Q: The target is a PLAT domain-containing protein from Cytophagales: MSKYTIMLQTPRKPKAGTNADVEARILGTHGASAWRVLDLPNVDDREQGSQDYYKLEFDDSFGDITGLELRVKKADEVGPEWLLETAYICRVSSRQLYKLPYNQWINPTSHTNWVFARLTSVQPEVLNESAFAVTNQFLW

The starting minibinder is: QRRERPFDVPANILGVAFRGLLQAGGEGAEREVLEELIERARRRYKTEELRRKAIEQAREAVRAVSRFLAELPPEIRRPLRNFFGLRPEPLRRR

Predicted complex (target, then binder):
Amino acid sequence: MSKYTIMLQTPRKPKAGTNADVEARILGTHGASAWRVLDLPNVDDREQGSQDYYKLEFDDSFGDITGLELRVKKADEVGPEWLLETAYICRVSSRQLYKLPYNQWINPTSHTNWVFARLTSVQPEVLNESAFAVTNQFLW
Amino acid sequence: QRRERPFDVPANILGVAFRGLLQAGGEGAEREVLEELIERARRRYKTEELRRKAIEQAREAVRAVSRFLAELPPEIRRPLRNFFGLRPEPLRRR
Repeated sequence: MSKYTIMLQTPRKPKAGTNADVEARILGTHGASAWRVLDLPNVDDREQGSQDYYKLEFDDSFGDITGLELRVKKADEVGPEWLLETAYICRVSSRQLYKLPYNQWINPTSHTNWVFARLTSVQPEVLNESAFAVTNQFLW
Repeated sequence: QRRERPFDVPANILGVAFRGLLQAGGEGAEREVLEELIERARRRYKTEELRRKAIEQAREAVRAVSRFLAELPPEIRRPLRNFFGLRPEPLRRR
């Protein structure tokens, strides 16, 4: 089990946020991680303009990260649609950062059937040690 | 010695401050980022107590992040701006 941070950026646009149930898994060269519920206690996450940080642990059997998969379903009748700008993944133990642009709507229509969104890493970013330390200090 | 996270502040507050001030520095940028964080706190948190705490944390975050970034060398600042897709820093006038 290794520590990861997944950050989801919802842009500052009207109605971009969601009340939907969201789960995520990491995609890699050798498979995918288990699904994890993305929820933050004591706040309404995934509001317009939000940056939501999810600190999770995964078995590393998926290999090198290639992407992120989200699955989304309605939790409430109002506000299920979600505009997702970008996701980021930090593999904390190996000090690796990944940027996953998306810029698409995710529109769940059912309380029981998932809508899937697949984000592909544009390129694995390798920051020098000092630059990574700055991100680790403030973000991950 | 590696630094731990220096602030007892939620990541969404620190993250907004960090990215906002990384994009644009100076006194005007600090005010704008703080105003944004205050607005978000009023919409995001469920109770008055949490909102007040978030606003205080926002003030602390903006000041601390601004001080830190003011001393950050360009060799570190530029790669960070590129990674987050931030615009090139404009020339500064006094």

A: All structures and binding effects here come from computation, not measurement.

Q: The first design mutates the binder at Leu14→Phe/Arg44→Lys. Leu14 grazes target Phe138, while Arg44 packs on target Val43 and forms a salt bridge with Asp52. What happens?

A: The modelled interface deteriorates sharply, with no reliable placement of the binder. Lysine keeps the charge, but its different geometry or phenylalanine's bulk may fit poorly.

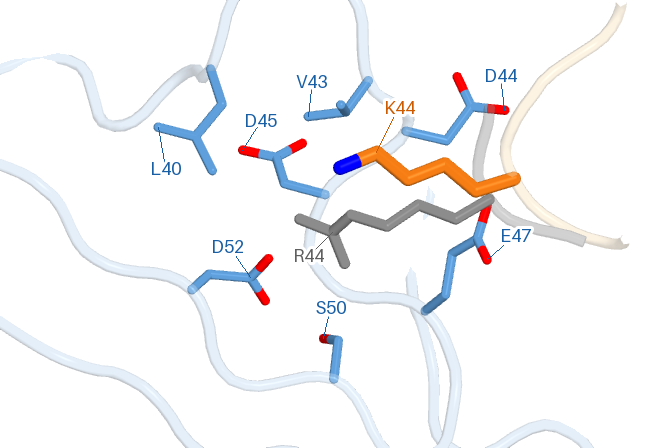
Arg44→Lys, overlaid on the earlier pose near Val43 and Asp52, with the old side chain gray, the new one orange and target residues blue. Throughout, dashed lines are the polar contacts of just the one model drawn; a bond that most other predictions lack is treated as absent in the text.

Q: What about Asn12→Asp/Leu80→Tyr? Asn12 brushes target Gln51 and Tyr53, and Leu80 rests on target Ala131 and Val134.

A: A large predicted loss, and the pose is uncertain. Tyrosine may crowd that small nonpolar patch, though the added charge could also matter.

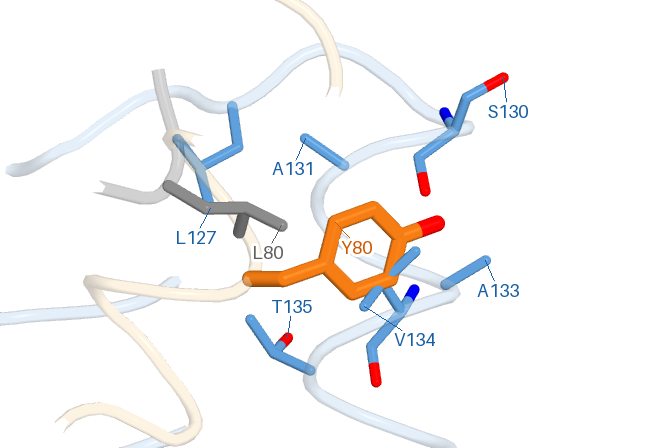
Leu80→Tyr, overlaid on the earlier pose beside Ala131 and Val134.

Q: And Phe18→Ile/Arg19→Leu? Phe18 lies against target Val134, Phe138 and Leu139, and Arg19 hydrogen-bonds to target Gln9.

A: The predicted loss is severe, leaving no dependable pose. Isoleucine probably covers less of the hydrophobic surface, and leucine's side chain cannot hydrogen-bond.

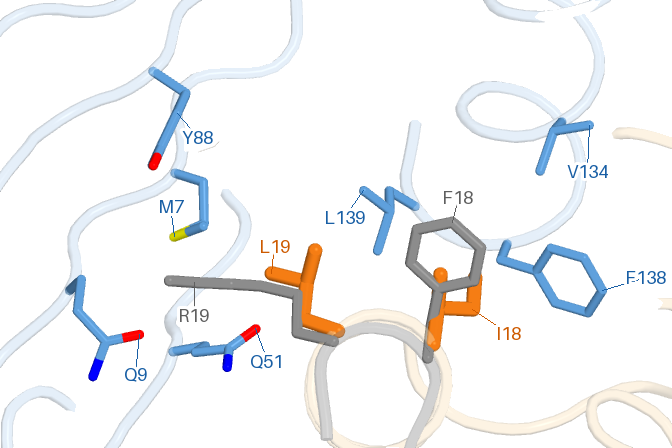
Phe18→Ile/Arg19→Leu, overlaid on the earlier pose near Gln9, Val134 and Phe138.

Q: Next is Phe7→Gln/Arg40→Ile. Phe7 packs on target Phe138. Arg40 touches target Gly49 and hydrogen-bonds to its backbone, close to the like-charged target Arg12.

A: The modelled interface improves, making this the running best. Gln7 has no lasting contact, while Ile40 packs on target Gly49 and Ser50. Binder Arg43 now reaches target Glu47 and Gln48, and binder Arg44 gains a backbone hydrogen bond with target Asp44. Relief of charge repulsion is a plausible reason, though neither mutation is tested alone.

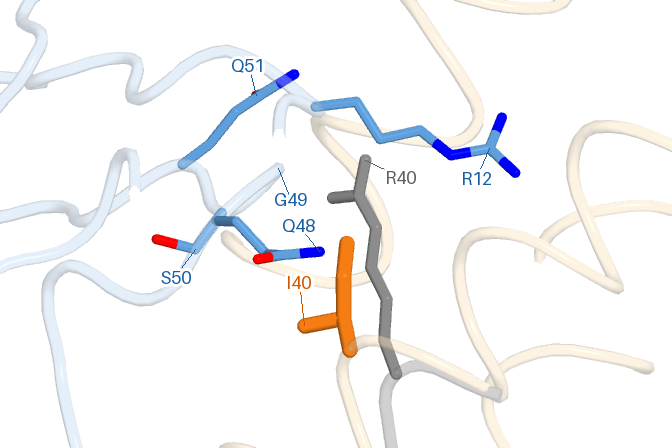
Arg40→Ile beside Arg12, Gly49 and Ser50.

Q: With both carried forward, how does Ala11→Lys/Leu72→Arg/Phe84→Ser fare? Ala11 touches target Tyr53, Leu72 skims Val134, and Phe84 packs on Tyr88, Thr135 and Leu139.

A: It brings a large predicted loss and no trustworthy pose. Serine probably leaves the ring's space unfilled, but two new positive charges arrive too, so the cause is unresolved.

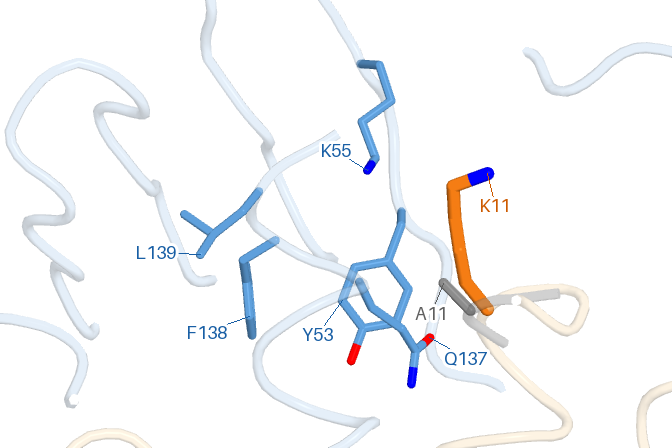
Ala11→Lys near Tyr53, Phe138 and Leu139.

Q: Arg43→Lys/Leu80→Val follows. Arg43 lies along target Glu47 and Gln48, and Leu80 on target Ala131 and Val134.

A: The modelled interface deteriorates greatly. Lys43 keeps only Gln48, and Val80 trades Val134 for Thr135. Both side chains are shorter, so reach may matter even when the chemistry is similar.

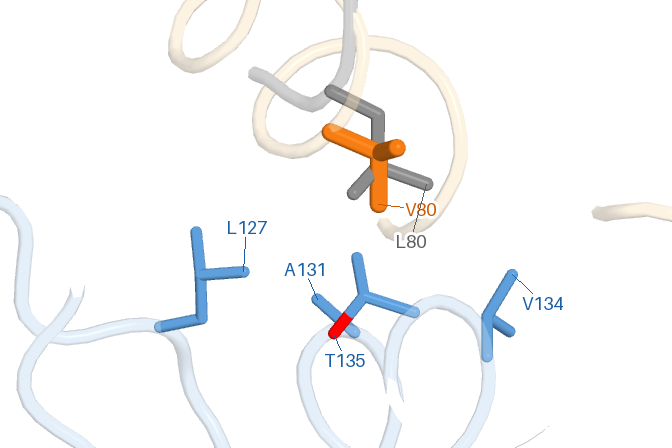
Leu80→Val beside Ala131, Val134 and Thr135.

Q: What of Lys46→Gln/Leu72→Phe/Phe84→Tyr? Lys46 forms a salt bridge with target Asp44, Leu72 lightly meets Val134, and Phe84 sits against Tyr88, Thr135 and Leu139.

A: The result is a heavy predicted loss. Gln46 loses the salt bridge, and Phe72 packs on Val134. Tyr84 keeps Tyr88 and hydrogen-bonds to target Trp140, but leaves Thr135 and Leu139. Binder Phe18, Ile40 and Ile76 each shed a contact, suggesting that the new interactions come at the expense of the wider fit.

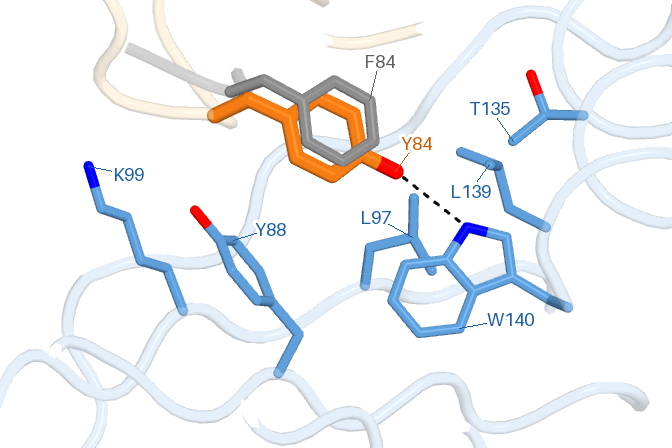
Phe84→Tyr among Tyr88, Leu139 and Trp140.

Q: Then comes Leu80→Val/Phe83→Asp. Leu80 contacts target Ala131 and Val134. Phe83 packs on target Tyr88, Leu97, Lys99, Glu125 and Leu127, with a backbone hydrogen bond to Lys99.

A: The modelled interface deteriorates badly, and no clear pose emerges. Aspartate probably suits this largely hydrophobic pocket poorly, although Val80 has already appeared in a losing design.

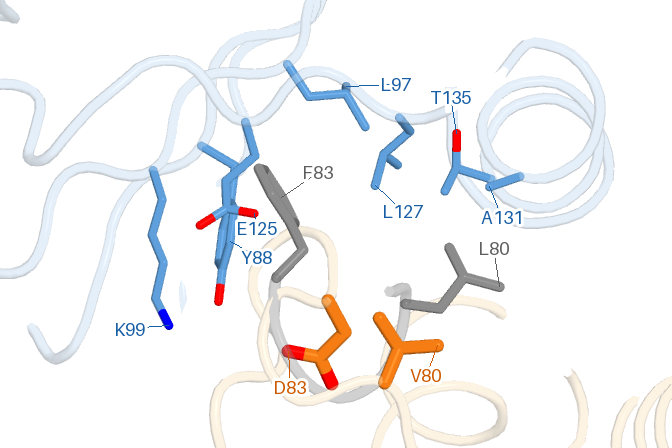
Leu80→Val/Phe83→Asp, overlaid on the earlier pose near Tyr88, Leu97 and Ala131.

Q: How about Ala11→Gly/Leu14→Val/Leu80→Phe? The old residues pack on target Tyr53, on Phe138, and on Ala131 and Val134, respectively.

A: A large predicted loss, with the binder's position in doubt. Glycine and valine both favor helices less than the residues they replace, which may loosen the first helix, and Phe80 may be too bulky.

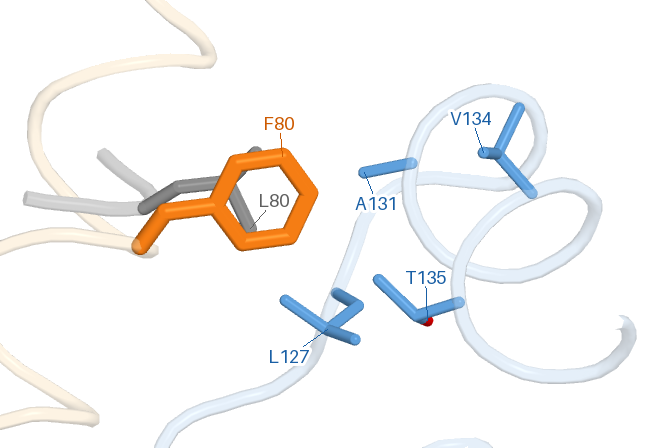
Leu80→Phe near Leu127, Ala131 and Val134.

Q: And Leu14→Tyr/Phe18→Asn/Leu80→Ala? All three meet one target helix: Leu14 at Phe138, Phe18 at Val134, Phe138 and Leu139, and Leu80 at Ala131 and Val134.

A: The modelled interface deteriorates steeply, without a credible pose. Polar asparagine and small alanine probably remove much of the hydrophobic cover for that helix.

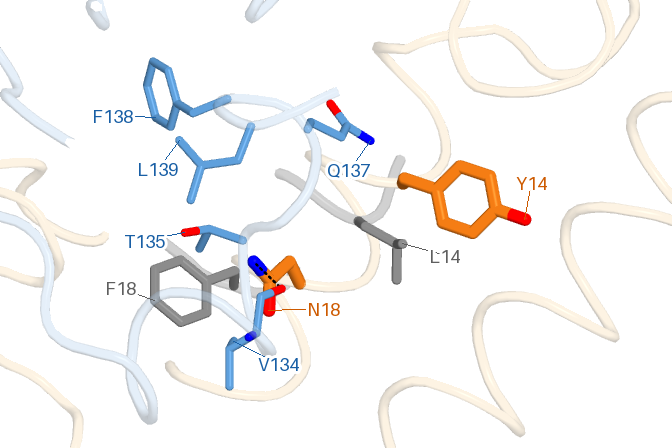
Phe18→Asn/Leu14→Tyr beside Val134, Phe138 and Leu139.

Q: What does Leu14→Pro/Val16→Leu/Glu36→Asn do? These positions currently pack on target Phe138, Gln51 and Arg12, respectively.

A: It gives a large predicted loss. Pro14 only grazes Phe138, Leu16 keeps Gln51, and Asn36 keeps Arg12 while hydrogen-bonding to the backbone of target Gly49. Binder Arg19 gains packing on Gln51 and binder Arg43 a salt bridge to Glu47, but Ala11 leaves Tyr53. Proline may distort the first helix enough to outweigh the additions.

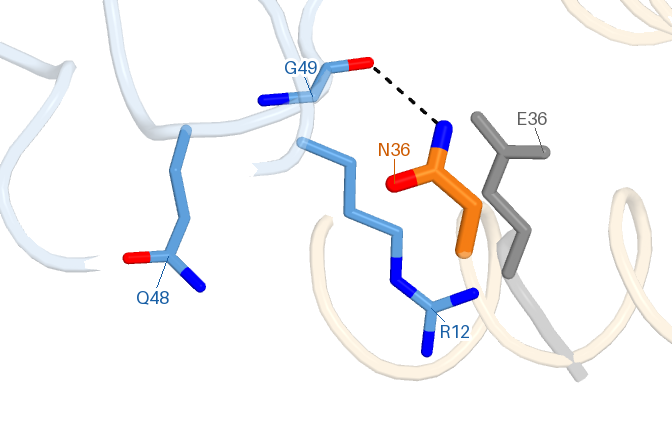
Glu36→Asn near Arg12 and Gly49.

Q: Next, Leu14→His/Phe84→Met. Leu14 rests on target Phe138, and Phe84 on target Tyr88, Thr135 and Leu139.

A: The predicted loss is large, and the pose is unreliable. Histidine is more polar than leucine, and flexible methionine may not replace a flat ring, so either could be responsible.

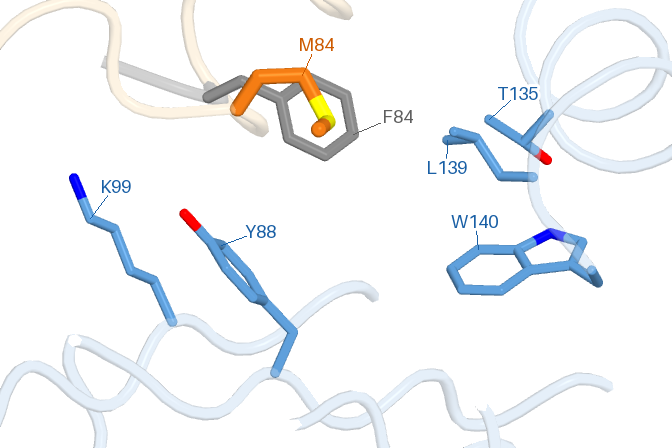
Phe84→Met among Tyr88, Thr135 and Leu139.

Q: What about Phe18→Tyr/Tyr45→His? Phe18 covers target Val134, Phe138 and Leu139, and Tyr45, in a loop, touches target Val43.

A: The modelled interface deteriorates markedly, and the binder shifts. His45 keeps Val43, but Tyr18 loses Leu139. Binder Phe83 gains Thr135 yet loses its hydrogen bond to Lys99, while Val65 leaves Phe138 and Phe84 leaves Tyr88. The added hydroxyl may be hard to accommodate, though histidine could contribute.

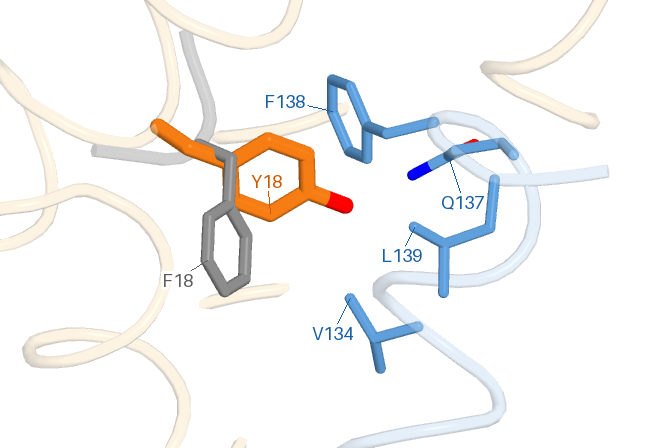
Phe18→Tyr beside Val134, Phe138 and Leu139.

Q: And Arg44→Gln/Val65→Ala? Arg44 has packing on target Val43, a backbone hydrogen bond with Asp44 and a salt bridge to Asp52. Val65 packs on target Phe138.

A: A substantial predicted loss. Gln44 hydrogen-bonds to the Asp44 backbone and touches Glu47, but gives up Val43 and Asp52, while Ala65 hardly reaches Phe138. The lost charge pair and thinner packing are both plausible causes.

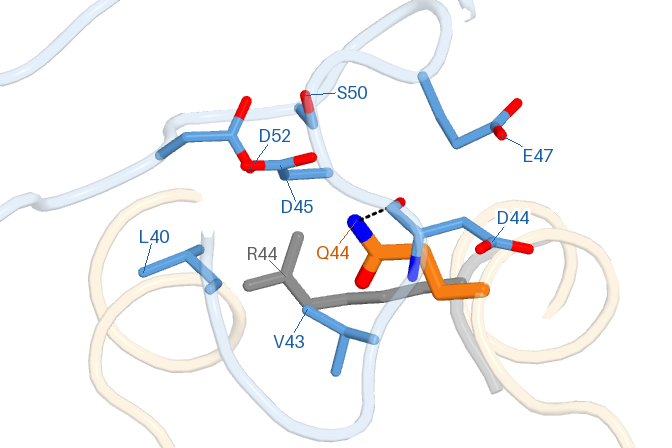
Arg44→Gln near Val43, Asp44, Glu47 and Asp52.

Q: How does Leu14→Tyr/Tyr45→Leu/Leu80→Phe fare? Leu14 contacts target Phe138, Tyr45 contacts Val43, and Leu80 contacts Ala131 and Val134.

A: The modelled interface deteriorates severely, with no convincing pose. Rings at 14 and 80 may crowd the target helix, but each has only appeared alongside other mutations.

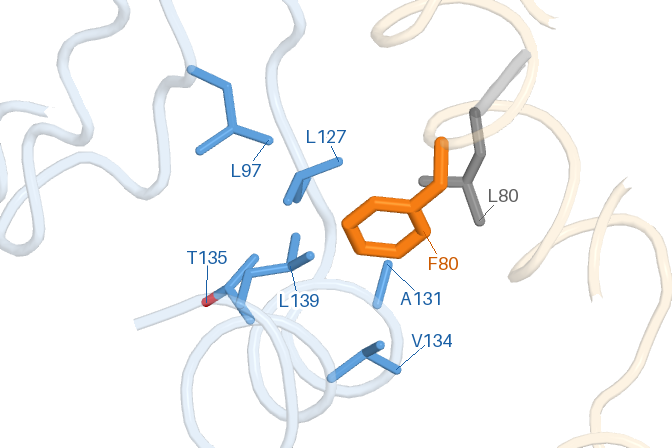
Leu80→Phe beside Ala131, Val134 and Thr135.

Q: Then Tyr45→Met/Leu80→Gly, where Tyr45 lies on target Val43 and Leu80 on target Ala131 and Val134?

A: There is a major predicted loss, and the placement is uncertain. Glycine removes the side chain and may weaken the binder's fourth helix. Methionine's share is unclear.

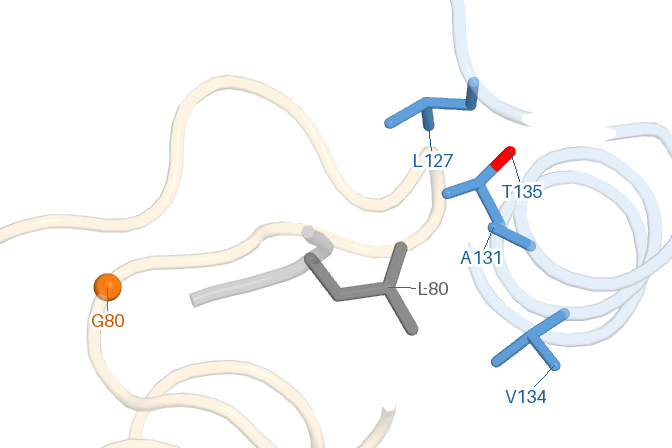
Leu80→Gly, overlaid on the earlier pose near Ala131 and Val134.

Q: What about Ala11→Lys/Glu36→Leu/Phe83→Leu? Ala11 touches target Tyr53, and Glu36 packs on target Arg12. Phe83 sits among target Tyr88, Leu97, Lys99, Glu125 and Leu127, its backbone hydrogen-bonded to Lys99.

A: A predicted gain, and this becomes the running best. Lys11 packs on target Phe138 and Leu139 and hydrogen-bonds to the Asn136 backbone. Leu36 keeps Arg12. Leu83 keeps every contact except Glu125 and adds a backbone hydrogen bond to Tyr88. Binder Gly15 gains a backbone hydrogen bond with Phe138, Arg19 reaches target Met7, and Leu86 reaches target Gln9.

The binder may be seating more closely, though no single mutation can take the credit. Lys11 also appeared in a losing design, so its partners there may have been the problem.

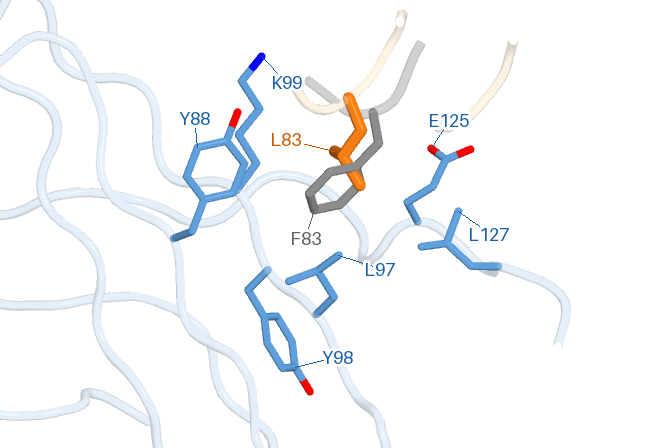
Phe83→Leu among Tyr88, Leu97, Lys99 and Leu127.

Q: Building on those three, what does Lys46→Phe/Leu83→Ile do? Lys46 now only brushes target Asn42 and Asp44. Leu83 packs on target Tyr88, Leu97, Lys99 and Leu127, with backbone hydrogen bonds to Tyr88 and Lys99.

A: The modelled interface deteriorates sharply, and no pose is dependable. Isoleucine branches next to the backbone, which may disturb those bonds, though the new ring at 46 could also interfere.

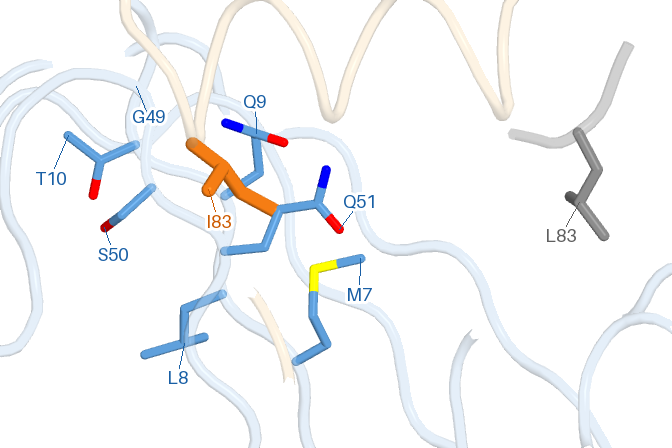
Leu83→Ile, overlaid on the earlier pose with Met7, Gln9 and Gln51 drawn.

Q: And Gly15→Thr/Leu83→Val/Leu91→Asp? Gly15's backbone hydrogen-bonds to target Gln51 and Phe138, Leu83 has its packing and bonds around target Tyr88 and Lys99, and Leu91 has no regular contact.

A: The predicted loss is large. Thr15 packs on Gln51 and Leu139 and hydrogen-bonds to the backbones of Phe138 and Leu139. Val83 touches Tyr88, Leu97 and Glu125 but loses both backbone bonds, and Asp91 makes no steady contact. Binder Arg19 leaves Met7, and Leu86 leaves Gln9. Early branching at 83 may again hurt, or threonine may wedge the surfaces apart.

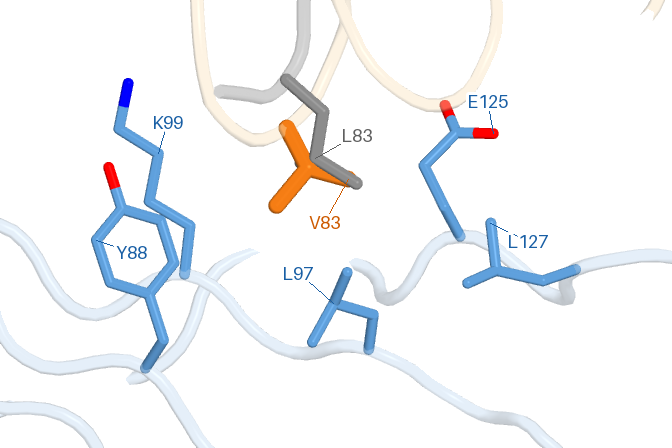
Leu83→Val near Tyr88, Leu97 and Lys99.

Q: Which design is best overall?

A: The one carrying Phe7→Gln/Ala11→Lys/Glu36→Leu/Arg40→Ile/Phe83→Leu, a large predicted gain over the start, with a confidently modelled interface: QRRERPQDVPKNILGVAFRGLLQAGGEGAEREVLELLIEIARRRYKTEELRRKAIEQAREAVRAVSRFLAELPPEIRRPLRNLFGLRPEPLRRR

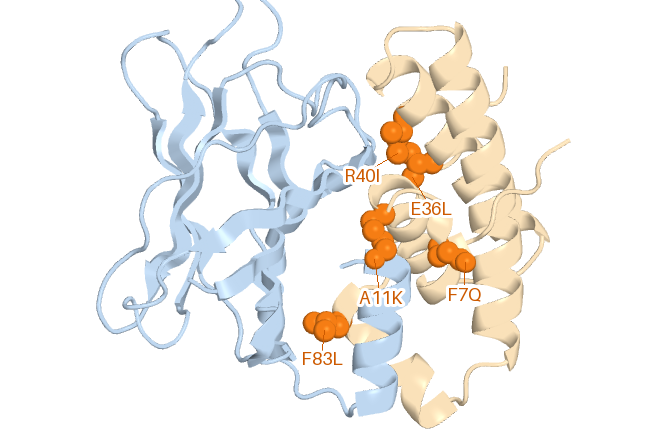
The final complex, target pale blue and binder pale orange, with side chains that differ from the start as orange spheres.

Q: What does this target want from a binder?

A: The predictions favor hydrophobic cover for the target helix bearing Ala131, Val134, Phe138 and Leu139, supplied by binder Leu14, Phe18, Val65, Phe68, Ile76 and Leu80. Lys11 and Gly15 add hydrogen bonds there. Around target Tyr88 and Leu97, they favor Phe84 and a leucine at 83 with its backbone free to hydrogen-bond.

The rest mixes packing and charge. Binder Arg19 hydrogen-bonds to target Gln9 and Tyr88, Arg43 lies along Glu47 and Gln48, and Arg44 pairs with Asp52. Near target Arg12, the favored design has nonpolar Leu36 and Ile40, with binder Glu39 supplying a salt bridge.

The predictions argue against a positive charge at 40, aspartate or early branching at 83, and replacing Leu14, Phe18, Arg44, Leu80 or Phe84, even with similar residues. Because every design combines mutations, these preferences remain inferences.